# Designing a minibinder against a Pyrobaculum CBS-domain protein

An arginine juts from a helix beside a nonpolar patch, with more basic side chains around the rim. This is the site on our target, a Pyrobaculum signal-transduction protein containing cAMP-binding and CBS domains, and a 73-residue minibinder lays its β-sheet across it. All structures and outcomes here are computed, and none has been confirmed by experiment.

Target sequence: MKVKSLASTPAVTAPPETPIREIAAIMVRRRIGLVVLTRSEELVGVISERDIVRAVAQDIDMAKPAETIATRHVVTIDAEADIKEAVALFRRHNIRHLVVVNKGQIYGVLSIRDLVREKELLAGLEEYATVQADALWIVGD

Starting binder: SDEVRKVAEKIVKILRKSGIEDPNVFEESDGSFYILYEDKKGNDFIIYVSEDEDGNVVVKLFKFSDDDEEENQ

Predicted complex (target, then binder):
């Protein structure tokens, strides 16, 4: 299965000068855990819920620009990569989100939750297909 | 919840005893956990530990490997 099949698209972006409190508001309003910071569509960094919680714990002014607390070494994955590679990256880098790129452009975001939700849906579909087979009960001669 | 955390911690201990020394543990804001590990064959796994609507702890294991999801024809 390809990463692009599960990624949330388009990525939710904001300018790096956006106040931290506004980033948090975007996360709540959009129900997302990661905002990508871009300048002229170029990746500058990312901010996660964890970054904001840490900033609050450190008594950082929520009016400061997002870039002051952003993660600048962003882990990316190609949209055409297999989702197994995504799992390895989550594990190796100890992260919950990946920025998905396609031909060097920001395509979307992939999370651990996206992978788990897809696997849960597939398991439910397999159970449904079994029930439909039983309902046919026309014996194969 | 405290029950979900206790189960997640037991799973990590079991993984370590079986030779998986570095499982990654992610606690979510809703109290659920993801536990990520690689087995000795190079398969990646996600264990999801959560609480259902009745308060029961639910444990789900998801395997990620090359091509095995395609071959159920």
């Amino acid at each position: 299965m390809k990463v692009k099949s599960l990624a949330s698209t388009p990525a939710v972006t904001a300018p790096p000068e956006t106040p931290i409190r506004e980033i948090a508001a975007i996360m709540v309003r959009r129900r997302i855990g990661l905002v990508v910071l871009t300048r002229s569509e170029e990746l500058v960094g990312v901010i996660s819920e964890r970054d904001i919680v840490r900033a609050v714990a450190q008594d950082i002014d929520m009016a400061k620009p997002a870039e002051t607390i952003a993660t600048r070494h962003v882990v990316t994955i190609d949209a055409e990569a297999d989702i197994k590679e995504a799992v390895a990256l989550f594990r190796r880098h100890n992260i919950r989100h990946l920025v998905v790129v396609n031909k060097g452009q920001i395509y979307g975001v992939l999370s651990i939750r996206d992978l788990v939700r897809e696997k849960e849906l597939l398991a439910g579909l397999e159970e449904y297909a079994t029930v439909q087979a039983d309902a046919l009960w026309i014996v194969g001669d | 919840s405290d029950e979900v955390r206790k189960v997640a911690e037991k799973i990590v201990k079991i993984l370590r005893k079986s030779g998986i020394e570095d499982p990654n543990v992610f606690e979510e804001s809703d109290g659920s956990f993801y536990i990520l590990y690689e087995d000795k064959k190079g398969n990646d796994f996600i264990i999801y530990v959560s609480e259902d609507e009745d308060g029961n702890v639910v444990v789900k294991l998801f395997k990620f490997s090359d091509d095995d999801e395609e071959e159920n024809q």

Each trial makes substitutions in the parent, the best binder so far, and is compared with it.

1. Q: How do L36F and D44F together change affinity for the target?

A: They probably lower it sharply. In the parent, L36 on strand 2 rests against target F90, R91 and I112, while D44 on strand 3 forms salt bridges with target K84 and R91. The variant has no reliable pose, so crowding by the rings and the lost charge are only possible causes. The parent stays.

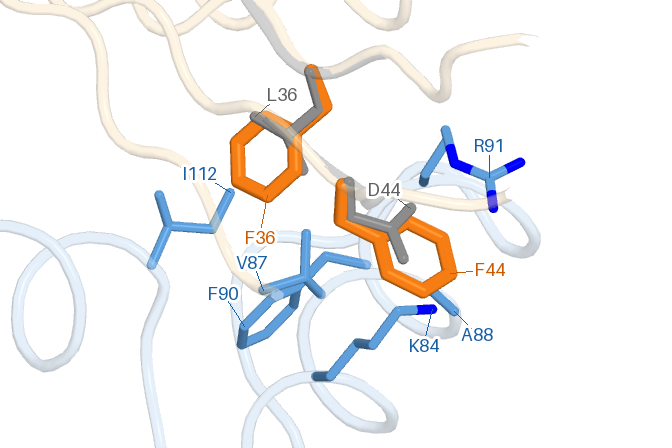
L36F and D44F on the parent's pose near target K84, F90, R91 and I112, with old side chains gray, new ones orange and target residues blue. Dashes in these pictures mark polar contacts in a single prediction; the description keeps to bonds found in a majority of the models.

2. Q: What is your verdict on E27D with E28R: help, hindrance or neither?

A: A large predicted hindrance, so both are dropped. On strand 1, E27 makes a backbone hydrogen bond to target R96, and E28 pairs with target R96 and R113. The variant cannot be placed confidently, but an arginine facing arginines would plausibly be repelled.

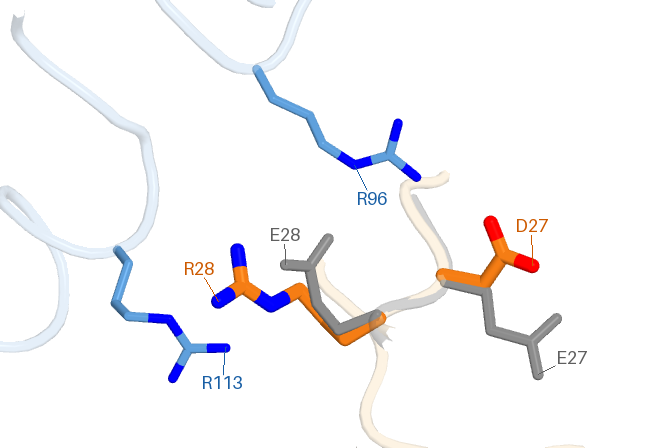
E27D and E28R on the parent's pose, beside target R96 and R113.

3. Q: Is there any binding penalty from S29L?

A: None; the prediction is a bonus. Loop residue S29 has no lasting target contact, whereas leucine grazes target E49, R50 and V53, and binder E27 gains a backbone hydrogen bond to R50. The larger side chain may help settle this edge. S29L enters the parent.

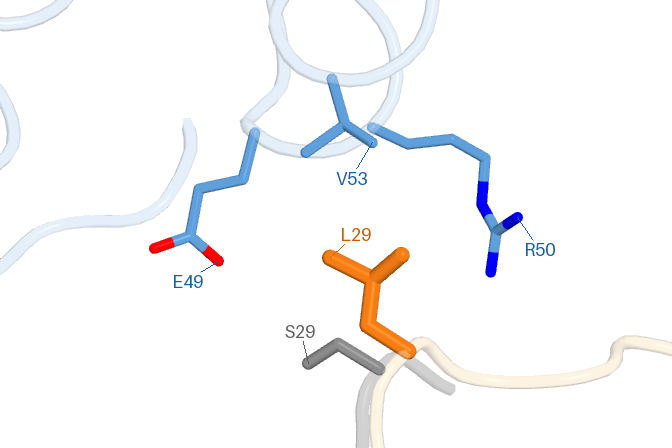
S29L with target E49, R50 and V53.

4. Q: Is the E27D variant's binding stronger or weaker?

A: Neither; it is predicted to be about equal. Aspartate keeps the backbone hydrogen bonds to target R50 and R96 and adds salt bridges to them, without evident benefit, so E27 stays. This points to E28R as the likelier culprit in trial 2.

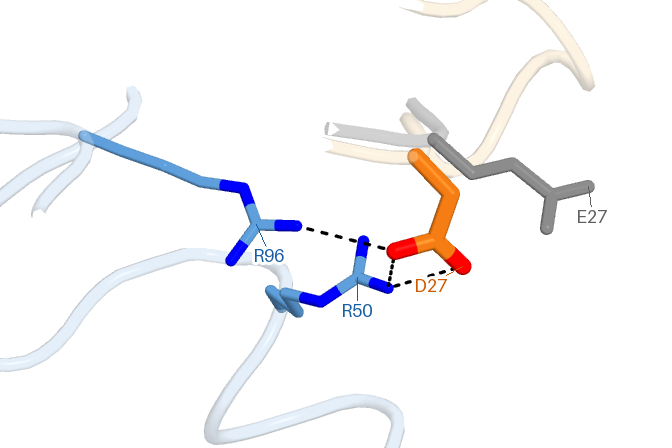
E27D with target R50 and R96.

5. Q: Is binding lower or higher after F26I?

A: Lower, by prediction. On strand 1, F26 lies against target N94, I95, R96 and I112. Isoleucine reaches only N94 and R96, and binder Y34 and I46 lose contact with target R113 and V116, respectively. A short, β-branched side chain seems to fill this spot poorly. F26 stays.

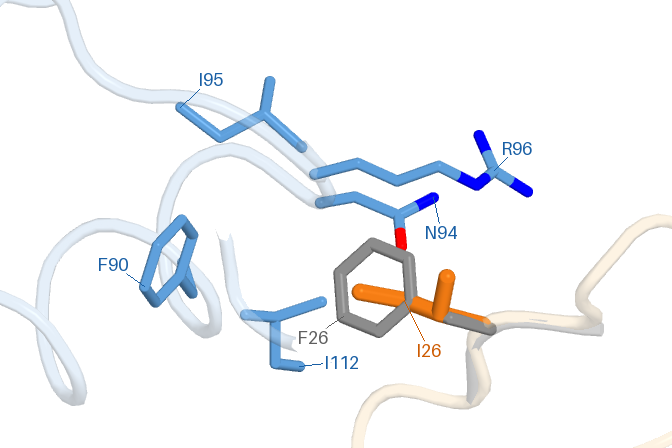
F26I, with the old binder laid onto the new pose, near target N94, I95, R96 and I112.

6. Q: Judge the variant with F26M and L29E: does binding drop?

A: Yes, it is predicted to drop steeply. M26 keeps target N94, I95 and R96 but misses I112, and E29 has no stable contact. The pose shifts, and binder E27 loses its bond to target R50. Blame cannot be divided here, and neither substitution is kept.

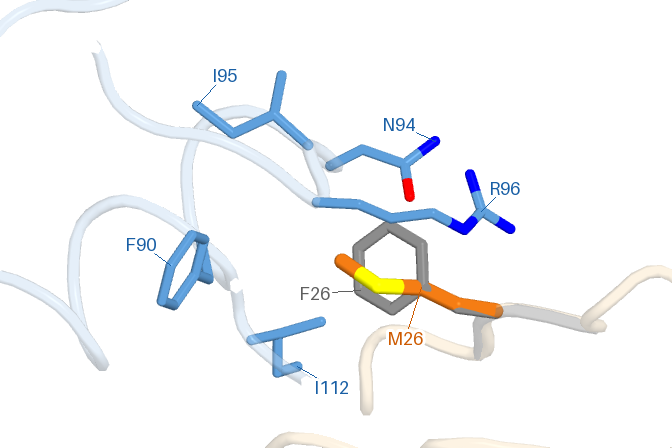
F26M, with the old binder overlaid on the new pose, near target N94, I95, R96 and I112.

7. Q: How does L29A change affinity?

A: It probably lowers it. Alanine gives up leucine's light touch on target E49, R50 and V53. As with serine, a small side chain apparently falls short, so L29 stays.

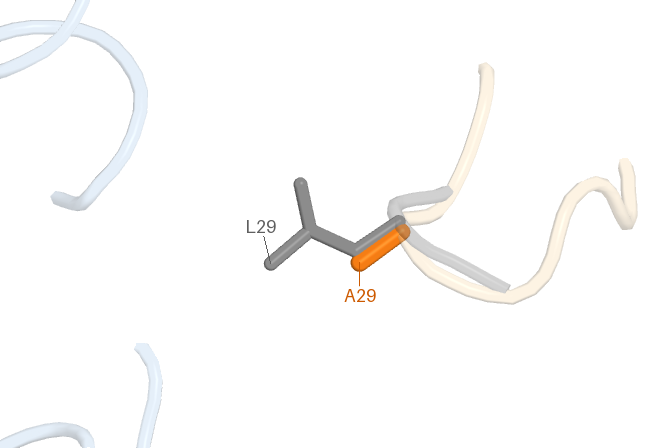
L29A, with the old binder laid onto the new pose and no target residue near enough to draw.

8. Q: Are D44T and Y48W a help or a hindrance?

A: Neither, according to the prediction. T44 still touches target V87 but gives up the salt bridges to K84 and R91. On strand 3, W48 adds target E120 to tyrosine's contact with V116, and binder D22 now pairs with R91. Gains may offset losses, and the parent is unchanged.

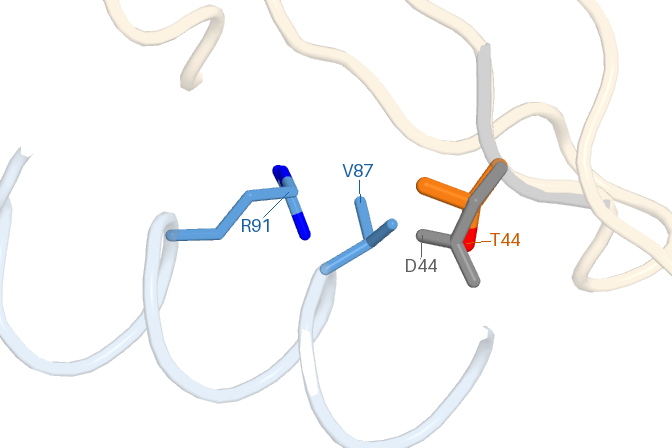
D44T, with the old binder overlaid on the new pose, beside target V87 and R91.

9. Q: Do Y34F and D44E carry a binding penalty?

A: No, they bring a predicted gain. On strand 2, F34 covers target I112, R113 and V116, as tyrosine does. The longer E44 keeps the R91 salt bridge and lies along target K84, V87 and A88. Binder D66 now pairs with K84, while D30 and S32 engage R113. Neither substitution can be credited alone, and both enter the parent.

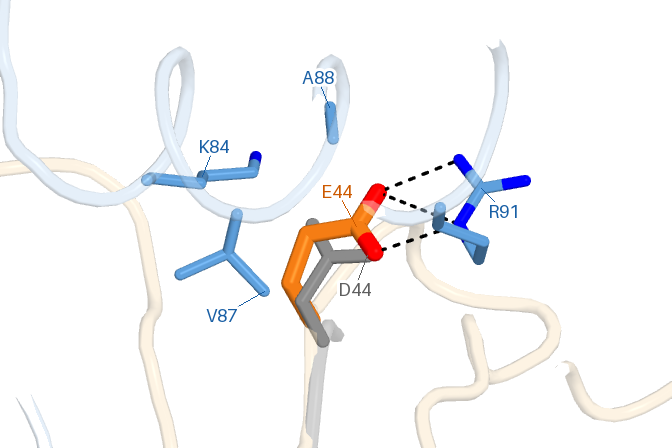
D44E with target K84, V87, A88 and R91.

10. Q: Pick the word for binding with E28Q and I46V: stronger or weaker?

A: Weaker, and by a wide predicted margin. Neutral Q28 only brushes the arginines, losing the salt bridges to target R96 and R113. On strand 3, I46 spans target V87, I112 and V116, but valine reaches just V87. Lost charge and lost packing could each contribute, and both substitutions are dropped.

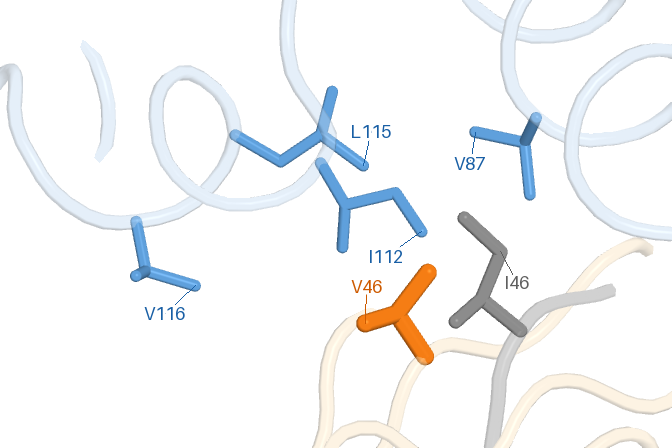
I46V with target V87, I112, L115 and V116.

11. Q: Is binding lower or higher after S18A?

A: Neither; it is computed to be essentially the same. This position in the binder's helix makes no regular target contact with either side chain. S18 stays.

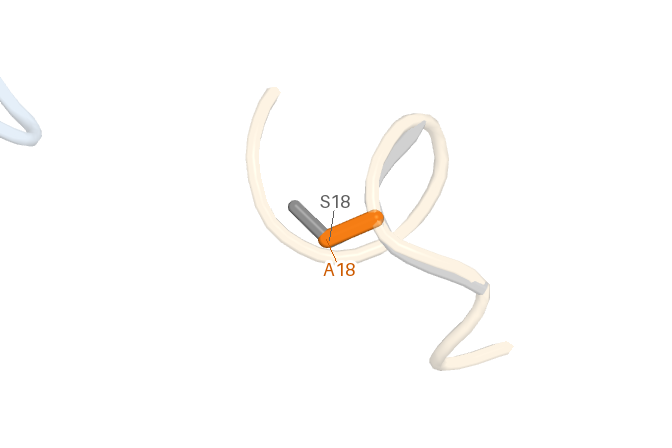
S18A, with the old binder laid onto the new pose and no target residue close enough to show.

12. Q: Judge E3Y with E71D: does binding drop?

A: No, it holds steady in the prediction. Neither position 3 in the helix nor position 71 in the tail engages the target consistently, before or after. The parent stands.

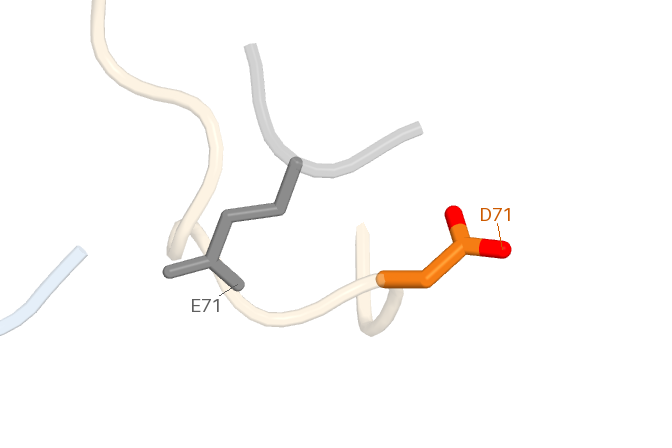
E71D, with the old binder overlaid on the new pose and no target residue within drawing range.

13. Q: How do F26V and S65D change affinity?

A: They probably reduce it. Of phenylalanine's partners, V26 retains only target R96. Loop position 65 goes from skimming target D82 and K84 to skimming K84 alone. The resemblance to F26I makes valine the likelier cause, and neither is kept.

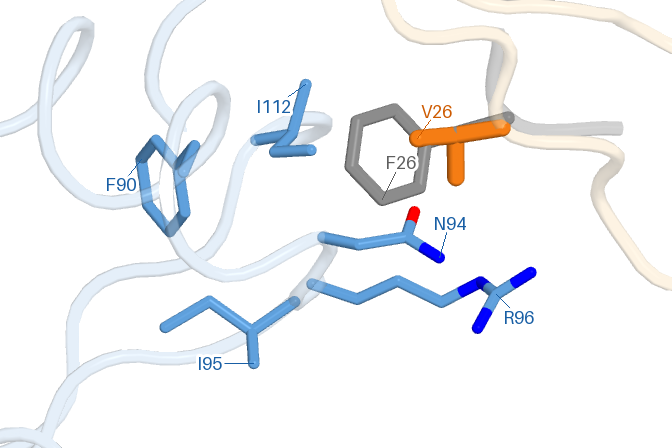
F26V among target F90, N94, I95, R96 and I112.

14. Q: What is your verdict on F26V with F34Y?

A: A predicted hindrance. V26 touches target R96 and I112 but loses N94 and I95. Y34 keeps target I112 and V116 but loses R113, as does binder S32. Either could matter, though every β-branched residue tried at 26 has lost I95. The parent stays.

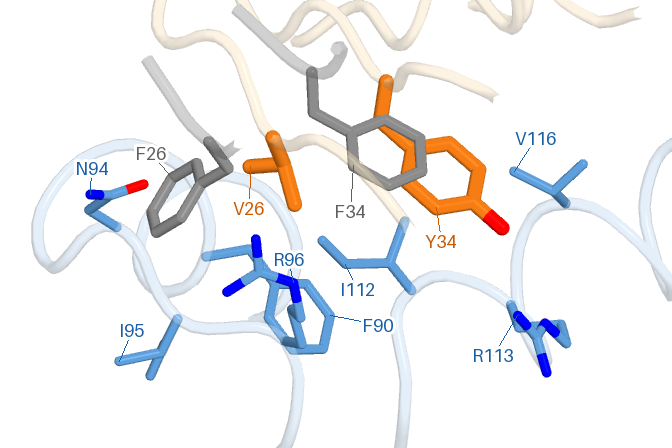
F26V and F34Y with target N94, I95, R96, I112, R113 and V116.

15. Q: Is there a binding penalty from I14L with F26M?

A: No, binding is expected to improve, and both enter the parent. Helix position 14 stays clear of the target. M26 gives up target I112 but keeps N94, I95 and R96, perhaps because it is long and flexible. Binder E28 now leans on R96, and Y48 trades target V116 for a hydrogen bond to R113. The credit cannot be split, but the result suggests that L29E drove the loss in trial 6.

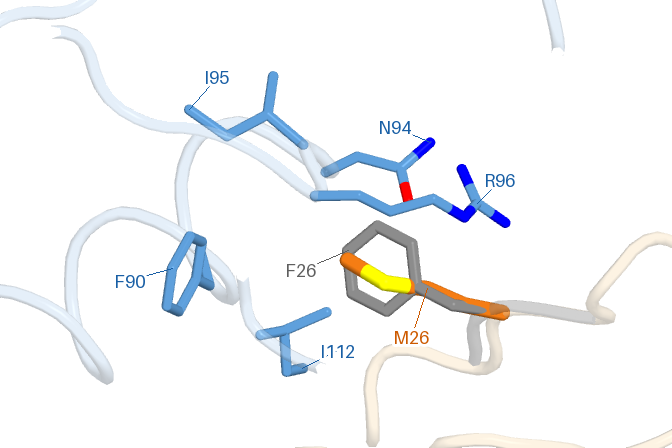
F26M among target F90, N94, I95, R96 and I112.

16. Q: Is the F62L variant's binding stronger or weaker?

A: About equal, as modelled. On strand 4, F62 covers target V116, K119 and E120, while leucine touches V116 and L122. The pose shifts: binder F64 gains target L125, and binder I46 loses V116. These changes may cancel, and F62 stays.

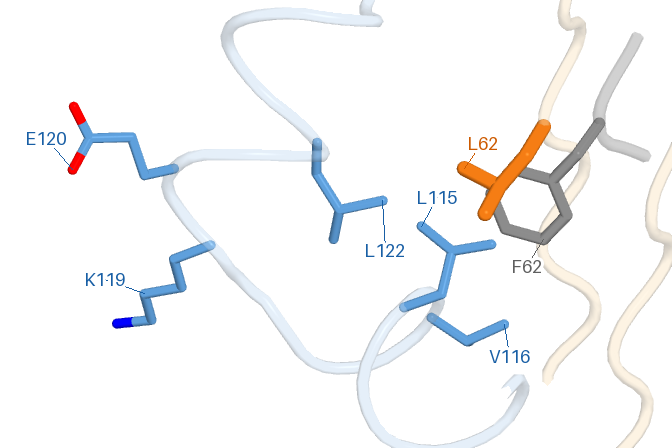
F62L with target L115, V116, K119, E120 and L122.

The best design comes from trial 15 and carries I14L, F26M, S29L, Y34F and D44E. Its modelled interface is confident, and it is predicted to bind far better than the starting binder.

Final binder: SDEVRKVAEKIVKLLRKSGIEDPNVMEELDGSFFILYEDKKGNEFIIYVSEDEDGNVVVKLFKFSDDDEEENQ

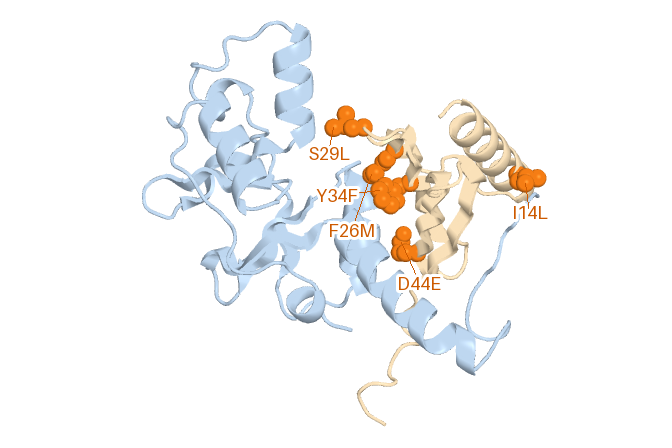
The whole final complex, with the target pale blue, the binder pale orange and side chains that differ from the start as orange spheres.

For this target, the predictions favor a nonpolar sheet face edged with acids. Binder F34, L36, I46, F62 and F64 cover the patch around target V87, F90, I112 and V116. On the rim, E28 pairs with target R50, R96 and R113, D30 with R113, E38 and E44 with R91, and D66 with K84. Position 27 bonds through the backbone and accepts either acid. Position 26 seems to need methionine or phenylalanine to reach target I95, and position 29 does best with leucine.

The predictions argue against β-branched residues at 26 and small ones at 29. On evidence from paired substitutions only, they also disfavor glutamate at 29, removing or reversing the charge at 28, shortening I46, and placing phenylalanines at both 36 and 44.